The target is the thiamin/hydroxymethyl pyrimidine-binding YkoF putative domain-containing protein from Petrotoga.

Target sequence: MLDGTNNETKKVCDFSCSMALYPLGTDDYVRIISDAIIKLRELKNIEITVGKMNTVVKGSKEDIFKAMNLITDEAQKRGSFALNITISNVCGLT

Starting minibinder: NKFLDAENGFFSAPLPHRAIKKVGKDPEMARLILQAMDELVLFYEAFEAEKGGKDPSADDLIAFLERKANDEDASPNMRKAYRLLISELKELKN

The two are predicted to dock like this:
Amino acid sequence: MLDGTNNETKKVCDFSCSMALYPLGTDDYVRIISDAIIKLRELKNIEITVGKMNTVVKGSKEDIFKAMNLITDEAQKRGSFALNITISNVCGLT
Amino acid sequence: NKFLDAENGFFSAPLPHRAIKKVGKDPEMARLILQAMDELVLFYEAFEAEKGGKDPSADDLIAFLERKANDEDASPNMRKAYRLLISELKELKN
């Protein structure tokens, strides 16, 4: 049985995912980032902490990857971007 | 303190935008500025962890960036990226 503290479905807070989105070549970066965060908040079964330097999403592995897919999909619609990600299996990485 | 008052998360958020805008159509410098931002985010998180959740000041961030800019192993363009962030951070601090 490998469902202990990580890597199983539905277990909240198995993983943390720190994301910093940097829209490139646009003055509209505040709106792009704000819209992405609004979409992220619509996801279920995740905890979101919006910090000054990054946004941290905590949840199952499956839900963390959904969040990354959503952020990249939204950012790509707006143009070029860079996205820095740190993933850990210790909730509350800090 | 505009830097610390950004509400959109990973933002701190005017800083990288202002720096990237000043290099214009220079994708490599933009990439290096974003690399410097990644280092700054990691420093920020480490500082919070060591100081019981306390945020670094703008001066703490400037000091970190100055140490990076003074590293003999940094390339000339990487040093330029650090110095640009320092300059923009000083403007935002006021």

All structures and binding changes here are computed predictions, unconfirmed by measurement.

How does F10Y+E45D compare with the starting design, our first reference? The binder's loop residue F10 nestles among target M19, A20, L21, I33, N54 and T55, while E45, in helix 3, hydrogen-bonds to target N54. The variant is predicted to bind about as well, so the reference stays. D45 keeps the bond, Y10 rests on target V30 instead, and binder N8 loses its hydrogen bond to target S34. The loop seems to tolerate rearrangement.

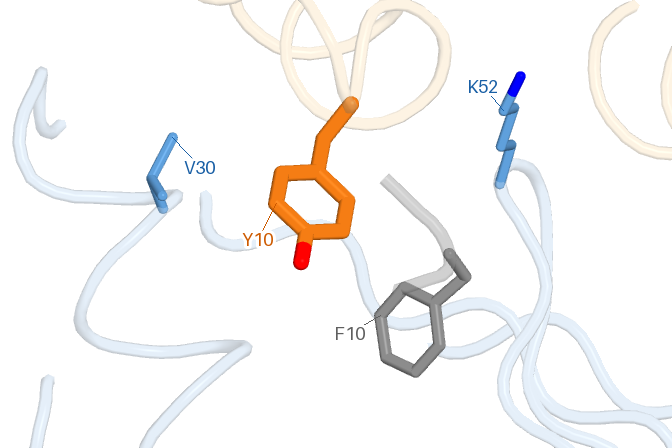
F10Y near target V30 and K52, with the old binder overlaid on the new pose, the old side chain gray, the new one orange and target residues blue. Only one of the repeated predictions is pictured each time, with dashes for its possible hydrogen bonds; a bond that most other predictions lack is treated as absent in the text.

Is L4F, in helix 1, where leucine leans on target K52, the better binder? No, it is predicted to be comparable. F4 only grazes target R31 and S34, and binder N8 again loses its bond. The larger ring apparently finds no snug site.

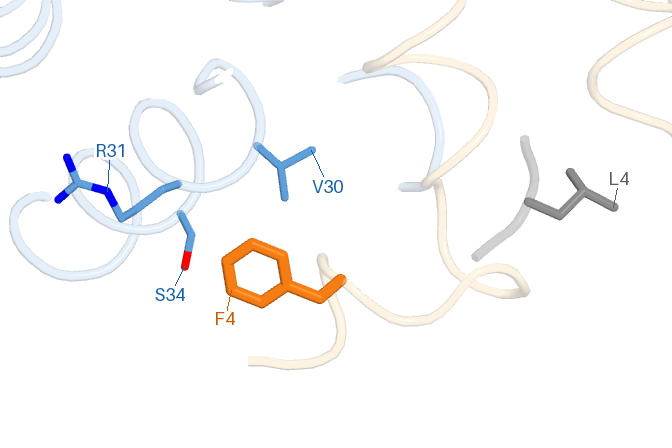
L4F near target V30, R31 and S34, with the old binder overlaid on the new pose.

Does Y44W do anything to binding? The tyrosine, in helix 3, lies against target M53. Not really: the prediction is neutral. W44 covers both target K52 and M53, but tyrosine may already supply enough aromatic surface.

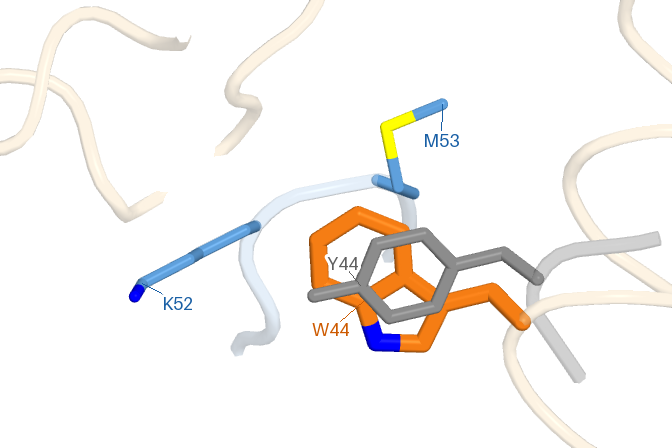
Y44W beside target K52 and M53.

How does K21R fare in helix 2, where lysine forms a salt bridge with target D27? It is expected to bind much as the reference does. Arginine makes the same bridge, suggesting that either positive side chain serves.

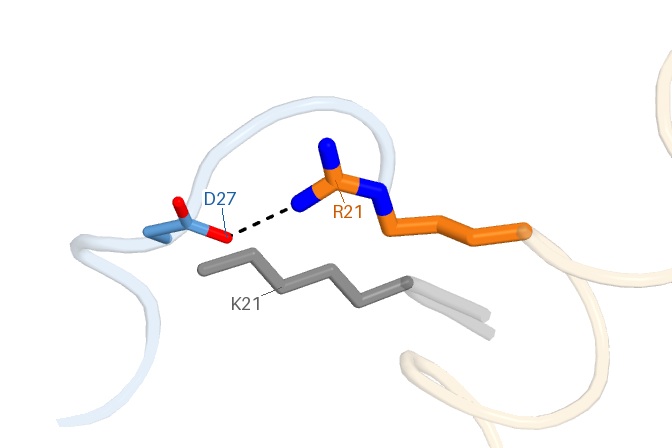
K21R beside target D27.

Is A13V an improvement in helix 2, where alanine just brushes target Y29? No, predicted binding is similar. Valine makes only a glancing contact with target K52, while binder N8 and F10 lose touch with target S34 and N54, respectively. The starting design remains the reference.

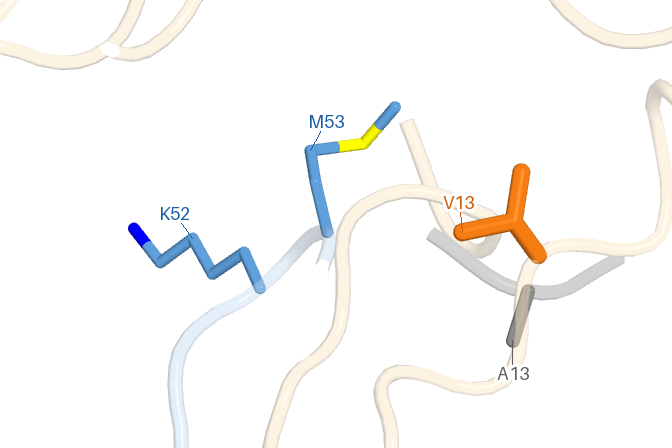
A13V with target K52 and M53.

Does P16A affect binding, given that this helix 2 proline sits against target Y22? Yes, it strengthens predicted binding and becomes the reference. Alanine keeps the contact, and binder S12 gains a hydrogen bond to the backbone of target M53. Proline lacks the backbone NH that helices use for hydrogen bonding, so alanine may let this helix settle more comfortably.

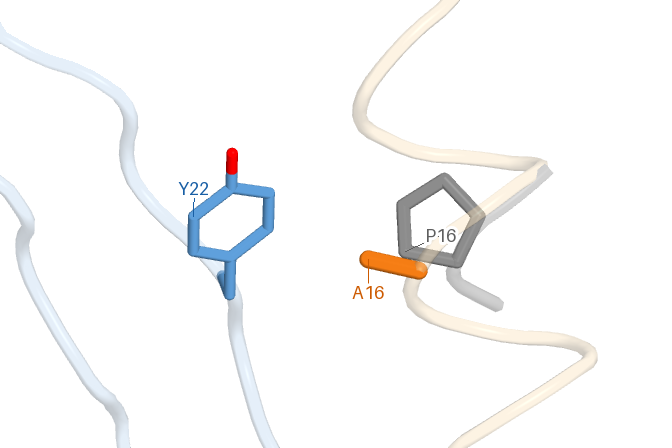
P16A beside target Y22.

How does D38G compare with this new reference, whose helix 3 aspartate only skims target N84 and T86? It is predicted to bind more tightly and is carried forward. Glycine retains just a faint contact with target N84, so new contacts do not explain the gain. Removing a charge that had no good partner might.

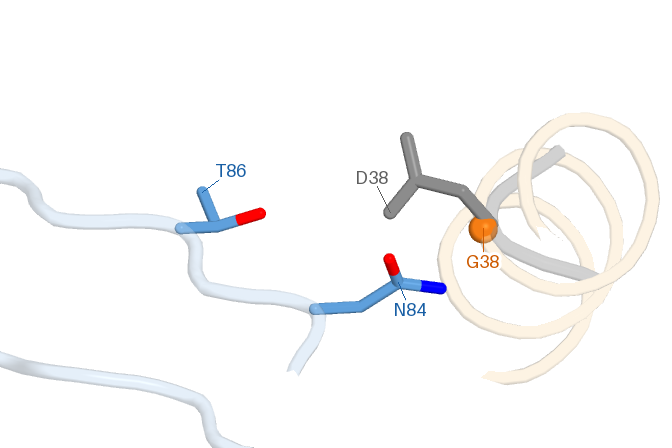
D38G near target N84 and T86.

Is S12G+V41T the better binder? In helix 2, S12 hydrogen-bonds to target Y22 and the backbone of target M53, also resting against the latter; in helix 3, V41 contacts target M53 and N54. Yes, the pair is predicted to be better, and both substitutions are kept. G12 forms a backbone-to-backbone hydrogen bond with target K52, while T41 preserves valine's contacts. Glycine may let the chains approach, and threonine may suit a partly polar site, but neither can be credited alone.

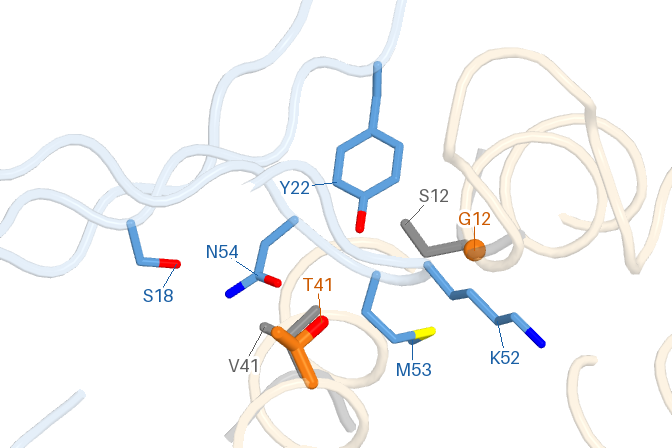
S12G+V41T among target S18, Y22, K52, M53 and N54.

Does T41G change anything by removing that threonine side chain from target M53 and N54? Yes, it greatly weakens predicted binding, so T41 stays. Glycine scarcely reaches either residue, and binder F10 loses contact with target I37. Valine and threonine both fill this space, whereas glycine probably leaves a gap and may loosen the helix.

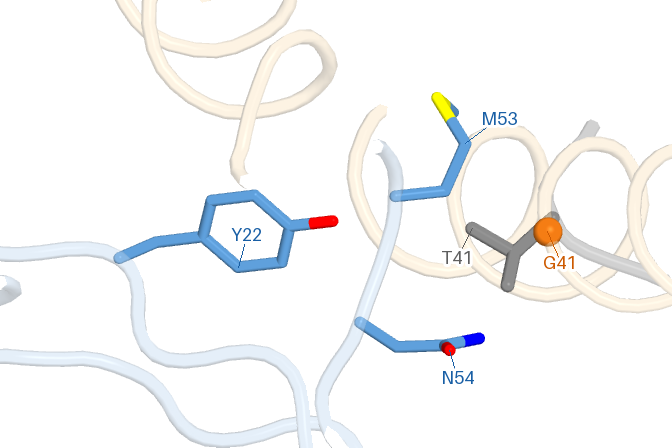
T41G with target Y22, M53 and N54.

How does M37F fare in helix 3, where methionine presses against target Y22? It is predicted to bind far more weakly than the reference. F37 touches target Y22 and M53, but binder F10, F11 and P14 lose their packing against target I37, K52 and Y29, respectively. A rigid ring in place of a flexible chain may pry other parts of the interface apart.

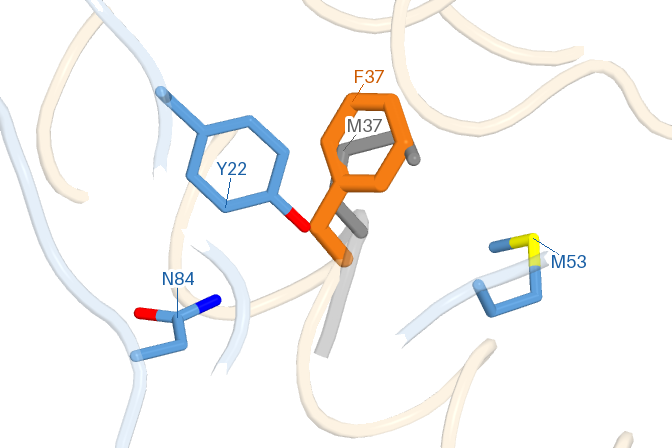
M37F with target Y22, M53 and N84.

Is F11Y an improvement? This helix 2 phenylalanine lies on target K52 and M53 and shares a backbone hydrogen bond with the former. No, predicted binding is comparable, and F11 stays. Tyrosine keeps both interactions with target K52, although the M53 contact goes and binder F10 slips off target I37. The backbone bond needs no particular ring, which may explain the tolerance.

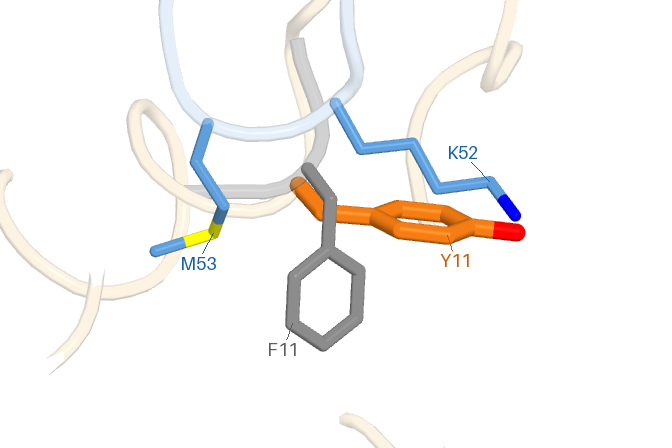
F11Y beside target K52 and M53.

Does F10N+F11S matter for binding, with F10 now against target I33 and I37, and F11 against target K52 and M53? Yes, predicted binding weakens. N10 hydrogen-bonds to the backbone of target L21 and touches target Y22 and I33. S11 adds a bond to the backbone of target K52, while binder G12 loses its own. The new polar bonds seem not to repay the lost hydrophobic surface, though either substitution could be responsible.

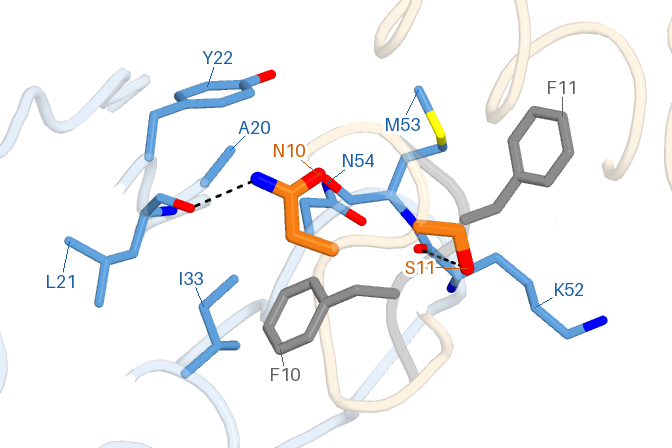
F10N+F11S among target L21, Y22, I33, K52 and M53.

How does Y44L compare with the reference, in which the tyrosine spans target K52 and M53? It is expected to bind far more weakly. Leucine reaches only M53. Since tryptophan was tolerated in an earlier round, this site probably favors a broad aromatic face, and hydrophobicity alone may not be enough.

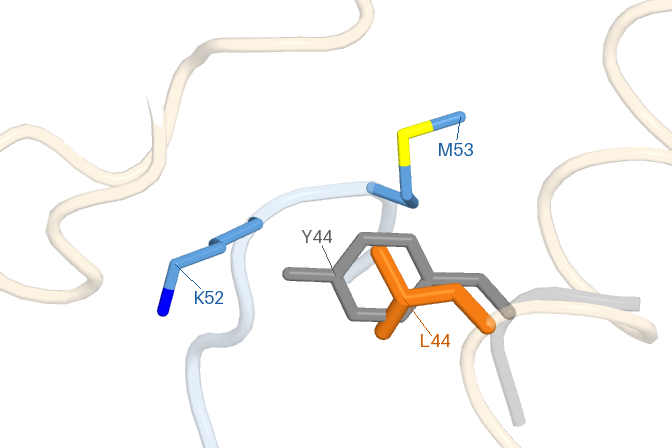
Y44L beside target K52 and M53.

Is P14L, replacing a helix 2 proline that rests on target Y29, the better binder? Yes, it is predicted to be better and becomes the reference. Leucine itself hardly meets Y29, but binder F10 gains contact with target S34. As with P16A, the benefit may come from freeing the backbone of a proline.

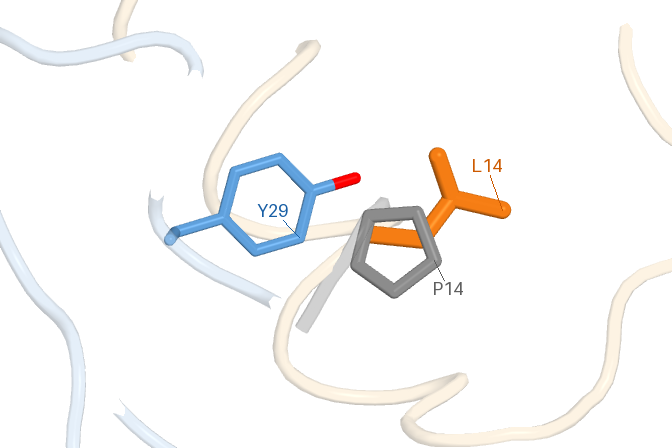
P14L near target Y29.

Does M37Q+E45R do anything to binding? In helix 3, M37 contacts target Y22 and E45 hydrogen-bonds to target N54. Yes, the pair weakens predicted binding and is dropped. Q37 still lies against target Y22, while R45 bonds to the backbone of target T94 instead of N54. The cost could come from a polar amide against the aromatic ring, the changed bonding partner, or both.

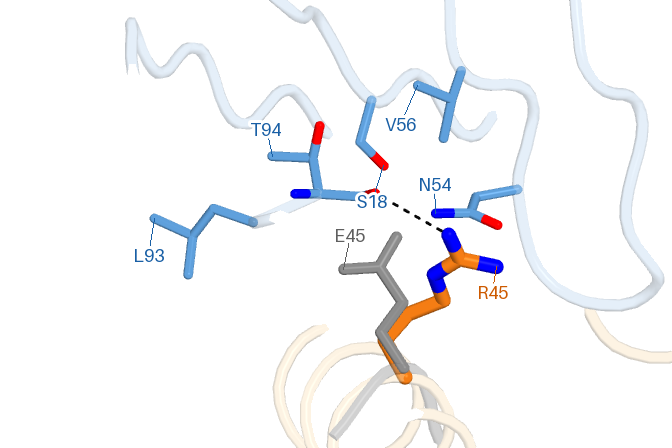
E45R with target S18, N54, V56, L93 and T94.

How does L40I fare in helix 3, where leucine touches target M53? Its modelled binding is about that of the reference, so L40 stays. Isoleucine keeps the contact, suggesting that either branching pattern fits against the methionine.

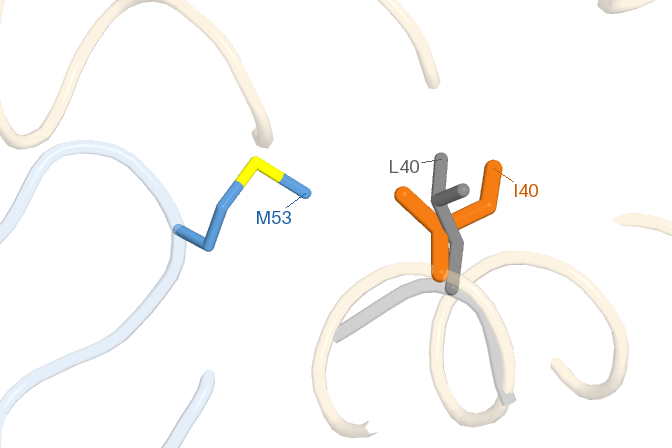
L40I beside target M53.

Is L34Q an improvement? This helix 3 leucine sits against target Y22 and A82, and its backbone hydrogen-bonds to target N84. No, the variant is predicted to be worse. Glutamine keeps those interactions and adds both packing and a hydrogen bond with target N84, so the contacts alone do not explain the loss. Stripping water from its amide may cost more than the bond returns.

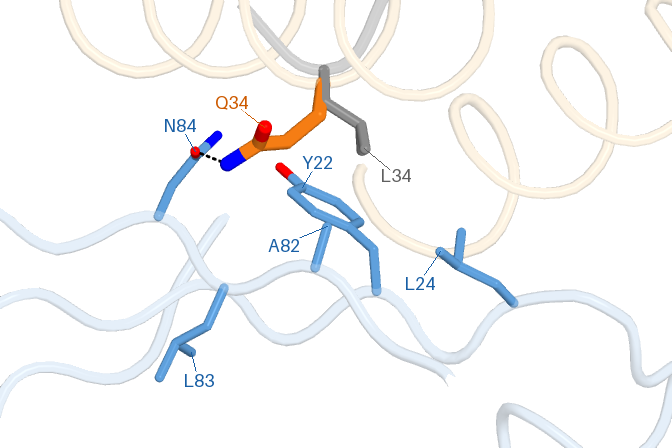
L34Q among target Y22, L24, A82, L83 and N84.

Does A16R+G38R affect binding, where alanine rests on target Y22 and glycine lightly touches target N84? Yes, it weakens predicted binding. R16 keeps its contact and bonds to the backbone of target P23, R38 merely grazes target N84, I85 and T86, and binder E45 gains a bond to target S18. Long, charged side chains may be awkward here, but this round cannot separate the two.

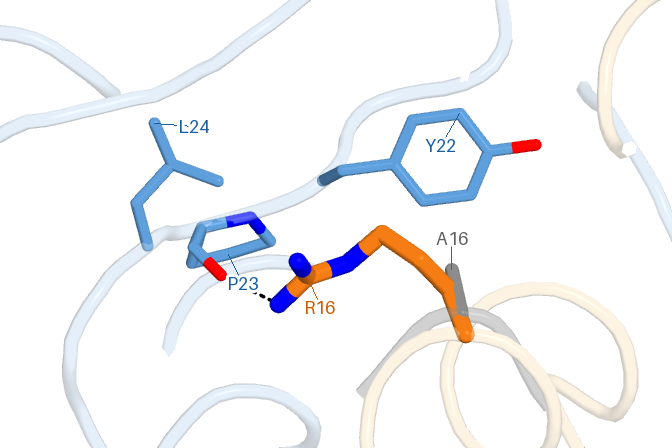
A16R near target Y22, P23 and L24.

The best design overall carries S12G+P14L+P16A+D38G+V41T. It is predicted to bind far better than the start, and its interface is modelled with confidence.

Final sequence: NKFLDAENGFFGALLAHRAIKKVGKDPEMARLILQAMGELTLFYEAFEAEKGGKDPSADDLIAFLERKANDEDASPNMRKAYRLLISELKELKN

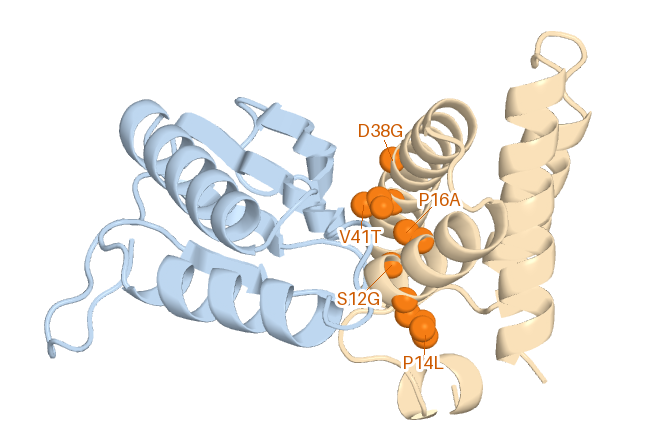
The whole final complex, with the target pale blue, the binder pale orange and side chains that differ from the start as orange spheres.

What does this target want from a binder? The predictions favor nonpolar cover for target Y22, supplied by binder A16, L34 and a flexible M37. Around target M53, they favor leucine or isoleucine at binder position 40, a small branched side chain such as threonine at 41, and an aromatic ring at 44. Binder F10 lays its ring along the target helix from V30 to I37.

Polar contacts complete the predicted fit: the backbones of binder F11 and G12 pair with that of target K52, binder H17 bonds to target T26 and D27, a positive side chain at binder position 21 meets target D27, and an acidic one at 45 meets target N54.

On the binder, the predictions also favor replacing the prolines at 14 and 16 and placing glycine at 38. They argue most strongly against phenylalanine at 37, glycine at 41 and leucine at 44. They also disfavor glutamine at 34, small polar residues at 10 and 11 together, and paired arginines at 16 and 38, even though each of those changes brings new hydrogen bonds.